# Minibinder variants against a Caenorhabditis remanei F-box associated domain-containing protein

A helical phenylalanine lies among leucines and isoleucines, beside an open strand edge, at the binding site of the target, an F-box associated domain-containing protein from Caenorhabditis remanei.

Target sequence: MDGIVISLGYSNLSDSDLNVFLKHWLAGGCPRLKYFKAGIHSVNILQVLAGLMHNAVYMENSRNYTSPFGYTLTLSDGYDIQRSDGVTATVNYQPPRTFVIAVWPETTHNFN

Starting 72-residue minibinder: LRKLTKKEMAEKFLKFMMLEDRVSRGEIIEGDPDFGGIVFDPEQPEAELNRKYTQVFKYLGLNGDVNVHVAN

Structure prediction before any mutation:
Amino acid sequence: MDGIVISLGYSNLSDSDLNVFLKHWLAGGCPRLKYFKAGIHSVNILQVLAGLMHNAVYMENSRNYTSPFGYTLTLSDGYDIQRSDGVTATVNYQPPRTFVIAVWPETTHNFN
Amino acid sequence: LRKLTKKEMAEKFLKFMMLEDRVSRGEIIEGDPDFGGIVFDPEQPEAELNRKYTQVFKYLGLNGDVNVHVAN
Repeated sequence: MDGIVISLGYSNLSDSDLNVFLKHWLAGGCPRLKYFKAGIHSVNILQVLAGLMHNAVYMENSRNYTSPFGYTLTLSDGYDIQRSDGVTATVNYQPPRTFVIAVWPETTHNFN
Repeated sequence: LRKLTKKEMAEKFLKFMMLEDRVSRGEIIEGDPDFGGIVFDPEQPEAELNRKYTQVFKYLGLNGDVNVHVAN
């Protein structure tokens, strides 16, 4: 099945914009999304995860993510969130610029 | 004309993401006023679709150059 990669240039997305989307994704929305990247000047990751912290697990160790296009990224200091179907995504903000949602392949086992 | 709340702006971003999901699944969008009347044909070149996504993003009051790519 094809996956979707979305990249925005610099954007004015707020923590609330991201929070509302993540709630939709956790409910099963946008199931084809594999990777989302946006340039955002300021992100408060705890506000992005507001109301979702009971479903979020902090990454203790960095992990390598292989994108749908085959390049590899090292993800650190992010949070894992998991849908009821077992699909895991990592939400990460690398100051000063880069916000990422990375959806792990279905074959990936739970982390931590 | 009223100003949008922070929540209503956040719902605009969600609306965009749902539009993108529909088009990426092969749905033709035939000029929905919610998206500025912009027509999406999933068989158009990726560059054309991304230009239209960016137009809708701006119509909804959001900033950003949108690039959507389908991966195998």

In the starting model, the binder's first helix covered that phenylalanine, target Phe21, along with Ile6, Leu13 and Phe36. Its second helix reached target Leu8, and its C-terminal segment paired with the target backbone from Gly3 to Gly9. All structures and binding outcomes in this ranked series were predicted by computer, and none was measured. Mutations always refer to the binder, and each step was compared with the best design so far.

## 1. Lys6Leu/Val68Ala

Lys6Leu/Val68Ala gave a large predicted loss. Lys6 in the first helix had only grazed target Ser16, whereas Val68 on the strand had rested against target Ile6. The variant could not be placed reliably. Poorer cover of Ile6 is a plausible cause, although the mutations were not separated.

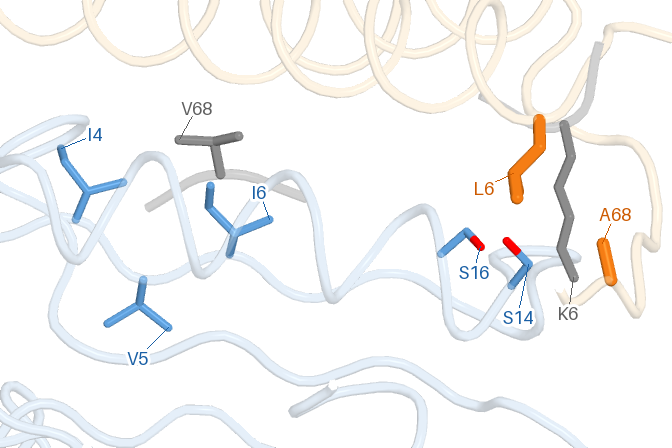
Val68Ala and Lys6Leu overlaid on the earlier pose, with old side chains gray, new ones orange and target residues, including Ile6 and Ser16, blue. In every panel, a dashed line is a polar contact in that particular model; the discussion ignores those that don't recur across predictions.

## 2. Phe57Met

Phe57Met was expected to reduce affinity sharply. The ring had extended from the second helix to target Leu8, and no dependable complex emerged with methionine. A flexible chain may fill this space less well than a rigid ring.

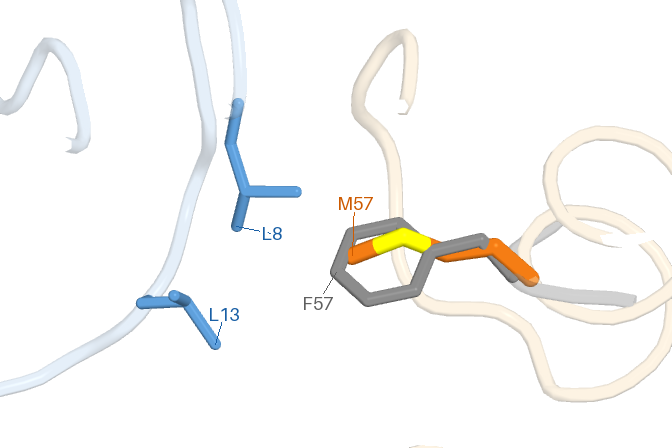
Phe57Met beside target Leu8 and Leu13.

## 3. Leu14Arg

A large predicted loss followed Leu14Arg. This first-helix leucine had lain against target Val20 and His24. The variant's placement was uncertain, but a long, charged side chain probably suits that largely nonpolar contact poorly.

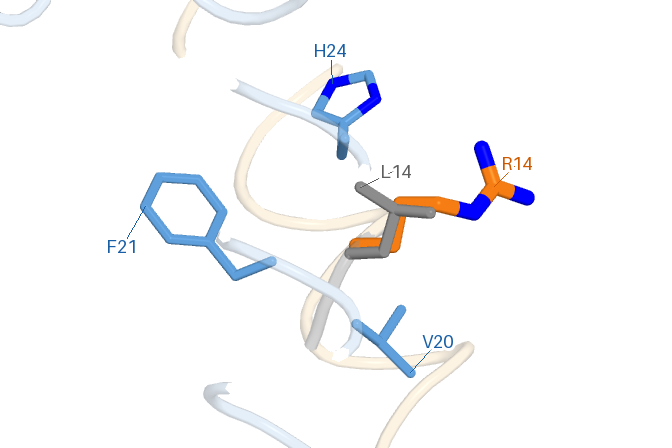
Leu14Arg with target Val20, Phe21 and His24.

## 4. Met17Leu/Leu62Ser

Met17Leu/Leu62Ser produced a steep predicted loss. Met17 had reached from the first helix to target Ile6 and Phe21, while loop residue Leu62 had just brushed target Asn12. Branched leucine may not match methionine's reach, but without a reliable structure or separate variants, neither mutation could be singled out.

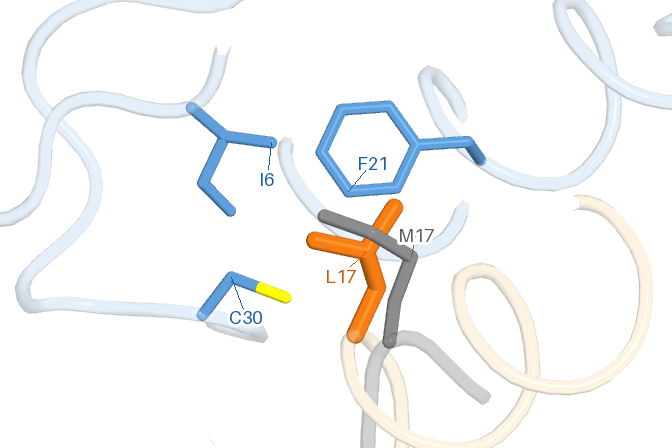
Met17Leu near target Ile6, Phe21 and Cys30.

## 5. Ala71Lys

Ala71Lys brought a predicted gain and was carried forward. This strand position kept its backbone hydrogen bond to target Gly3 and its contacts with Pro68 and Phe69. Lysine also reached target Asp2, which binder Val70 no longer touched, and binder Asn72 gained a hydrogen bond to target Arg32. A positive charge near the aspartate may have helped.

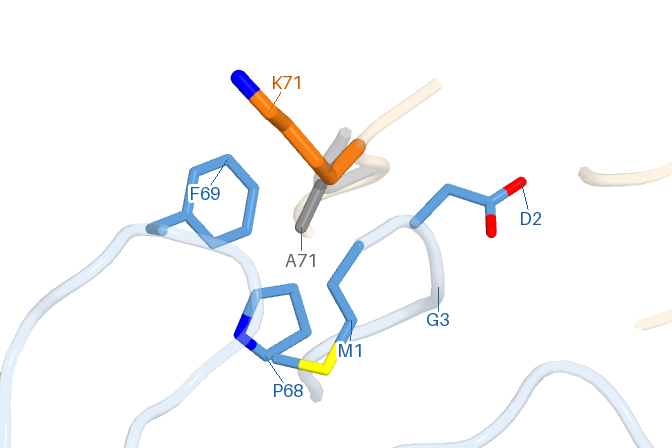
Ala71Lys among target Asp2, Gly3, Pro68 and Phe69.

## 6. Phe13Glu/Asn67Asp

For Phe13Glu/Asn67Asp, the predicted loss was large. Phe13 in the first helix had nestled among target Leu13, Asp17, Phe21 and Phe36. Glutamate retained only Leu13 of these and hydrogen-bonded to target Ser11 and Asn12, while binder Ala10 lost its hold on target Asp17 and Val20. On the strand, Asp67 kept only the backbone pairing with target Ser7. Exchanging a buried ring for a charge probably displaced the helix, though Asn67Asp may have contributed to the loss.

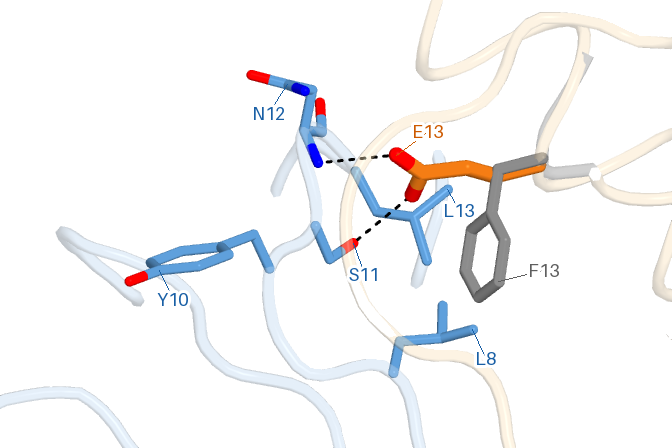
Phe13Glu near target Ser11, Asn12 and Leu13, with the old binder overlaid on the new pose.

## 7. Phe13Tyr

Phe13Tyr was expected to reduce affinity greatly. Tyrosine adds just a hydroxyl to the ring that had met target Leu13, Phe21 and Phe36, yet no convincing binding mode remained. The pocket may lack room or a hydrogen-bond partner for that group.

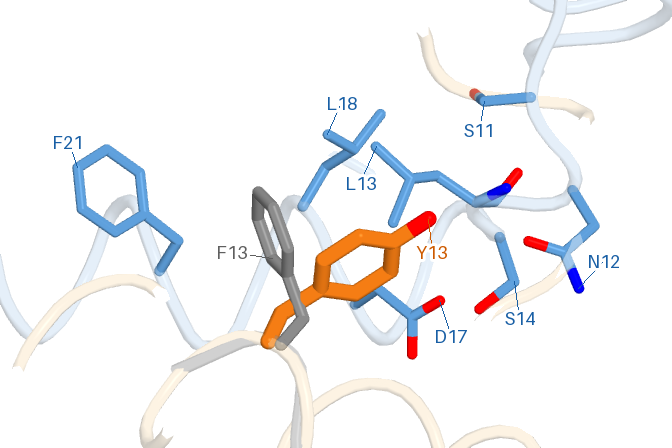
Phe13Tyr overlaid on the earlier pose, near target Leu13, Asp17, Leu18 and Phe21.

## 8. Lys6Ala/Asn67Ser

Lys6Ala/Asn67Ser led to a large predicted loss. Where Lys6 had skimmed target Ser16 and Asp17, Ala6 lay against Asp17 and Val20, with a backbone hydrogen bond to Asp17. Binder residue 67 switched its backbone partner from target Ser7 to Val5 and met Phe69. This suggests that the strand slipped out of register, although either mutation could have been responsible.

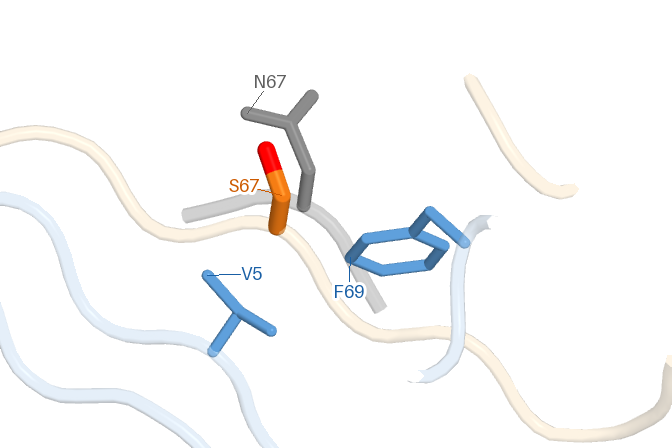
Asn67Ser beside target Val5 and Phe69, with the old binder overlaid on the new pose.

## 9. Asn63Tyr/Lys71Gly

With Asn63Tyr/Lys71Gly, expected affinity fell steeply. Loop residue Asn63 had made a backbone hydrogen bond with target Asn12, and Lys71 had touched target Asp2, Pro68 and Phe69. The new arrangement was unresolved. Tyrosine may have crowded the loop, or glycine may have loosened the strand's end.

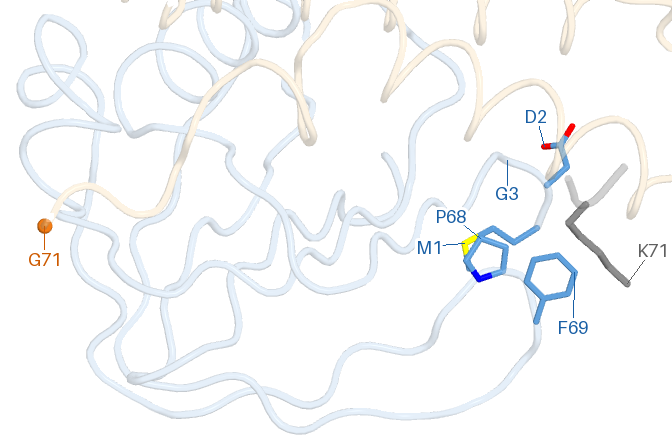
Lys71Gly overlaid on the earlier pose, near target Asp2, Pro68 and Phe69.

## 10. Asp65Ser

Asp65Ser was expected to enhance affinity and joined Lys71 in the best design so far. This loop position paired with the backbone of target Gly9 both before and after, while binder Gly61 lost a hydrogen bond to target Asn12. The contacts did not explain the gain.

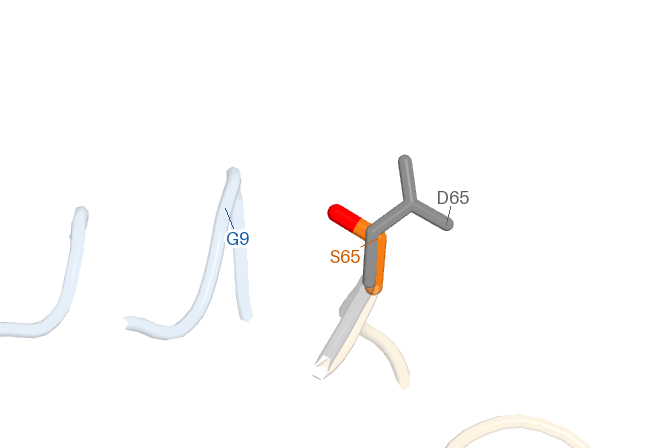
Asp65Ser next to target Gly9.

## 11. Phe57Val/Asn63Ser

Phe57Val/Asn63Ser resulted in a large predicted loss. The original residues had contacted target Leu8 and Asn12, respectively, and the variant had no trustworthy placement. As in step 2, removing the ring may have left Leu8 poorly covered, but an effect of Ser63 could not be excluded.

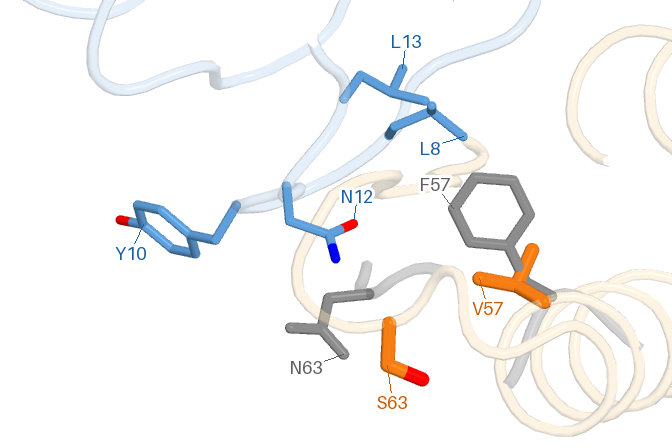
Asn63Ser and Phe57Val overlaid on the earlier pose, with target Leu8, Asn12 and Leu13.

## 12. Leu62Phe

Leu62Phe caused a large predicted loss. Leucine had made only glancing contact with target Asn12 and Leu13. With the bulkier ring in this loop, the complex was too uncertain to reveal a cause.

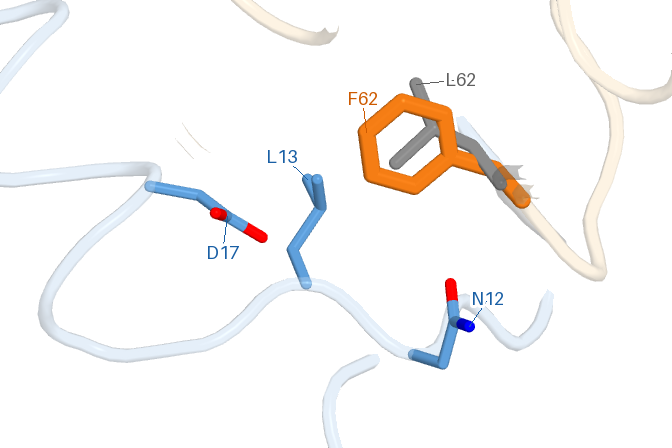
Leu62Phe overlaid on the earlier pose, beside target Asn12, Leu13 and Asp17.

## 13. Glu20Ile/Leu62Phe

Glu20Ile/Leu62Phe yielded a predicted gain, and both mutations were kept. Ile20 in the first helix touched target Ile4 and Ile6, as glutamate had. Phe62 now settled against target Leu13, as did binder Phe57, and binder Ser24 and Gly61 gained hydrogen bonds to target Arg32 and Asn12, respectively.

Only Glu20Ile distinguished this variant from step 12, so it accounted for the reversal, plausibly because a nonpolar side chain suits two isoleucines better than a carboxylate does. Whether Phe62 added anything remained unknown, since Ile20 was not tried without it.

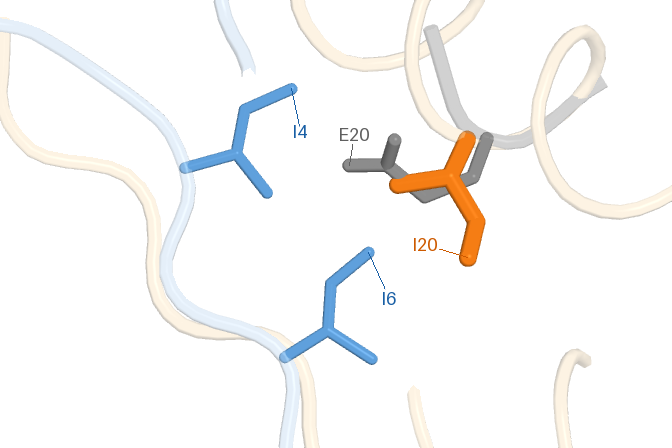
Glu20Ile with target Ile4 and Ile6.

## 14. Val66Phe/Lys71Thr

Val66Phe/Lys71Thr was expected to reduce affinity. On the strand, Val66 had touched target Leu8, and phenylalanine also reached Ile6 and Phe36, but binder Ile20 and Val68 lost contact with Ile6. Thr71 added hydrogen bonds to the backbone of target Met1 and Gly3 while giving up Asp2, Pro68 and Phe69. The bond from binder Asn72 to target Arg32 also disappeared. The pair's new contacts apparently did not repay those displaced.

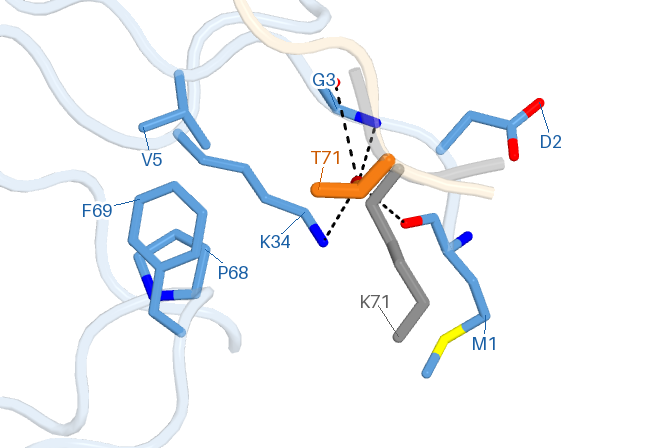
Lys71Thr among target Met1, Asp2, Gly3, Pro68 and Phe69.

## 15. Pro33Ala/Lys58Arg

Pro33Ala/Lys58Arg left predicted affinity essentially unchanged and was not retained. Neither position, one in a loop and one in the second helix, engaged the target consistently before or after. A new contact between binder Phe57 and target Ser11 brought no evident benefit.

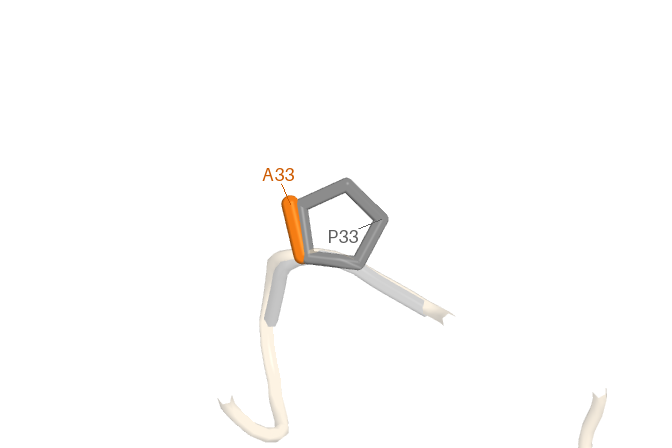
Pro33Ala, with no target residue near enough to be drawn.

## 16. Phe13Pro

A large predicted loss accompanied Phe13Pro. Proline kept contact with target Asp17 but not Leu13, Phe21 or Phe36, and neighbouring binder residues Ala10 and Leu14 also lost contacts. It probably both emptied the pocket and distorted the helix.

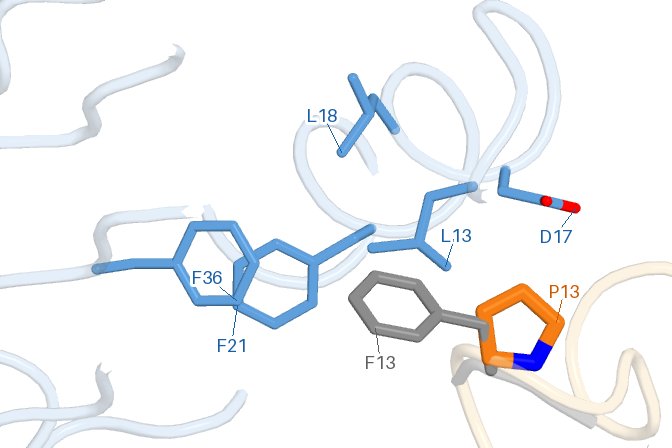
Phe13Pro with target Leu13, Asp17, Phe21 and Phe36.

## Final design and target preferences

The best design overall came from step 13. It carried Glu20Ile/Leu62Phe/Asp65Ser/Ala71Lys and showed a large predicted gain over the start.

Final sequence: LRKLTKKEMAEKFLKFMMLIDRVSRGEIIEGDPDFGGIVFDPEQPEAELNRKYTQVFKYLGFNGSVNVHVKN

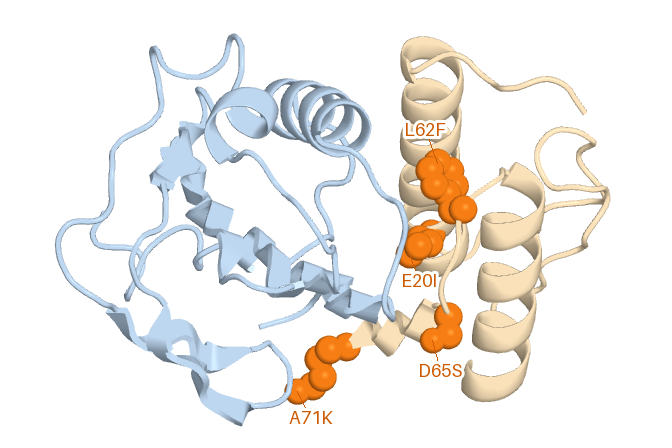
The whole final complex, with the target pale blue, the binder pale orange and side chains that differ from the start as orange spheres.

The predictions favored a helix presenting nonpolar side chains to the surface around target Phe21. Phenylalanine at binder position 13 was the clearest preference, with even tyrosine disfavored. Leucine suited position 14, and isoleucine suited position 20, opposite target Ile4 and Ile6, at least alongside Phe62. In the second helix, position 57 favored phenylalanine over target Leu8 and Leu13. Binder Met17 and Val68 also appeared worth keeping, although each was changed only in a pair.

Along the target's strand edge, the predictions favored backbone pairing in its original register, with serine at binder position 65 and lysine at 71, near target Asp2. They argued against charges on the helix's nonpolar face, removal of the ring at 13 or 57, and Phe62 without Ile20. Extra contacts or hydrogen bonds were no assurance of a predicted gain when they displaced existing hydrophobic packing.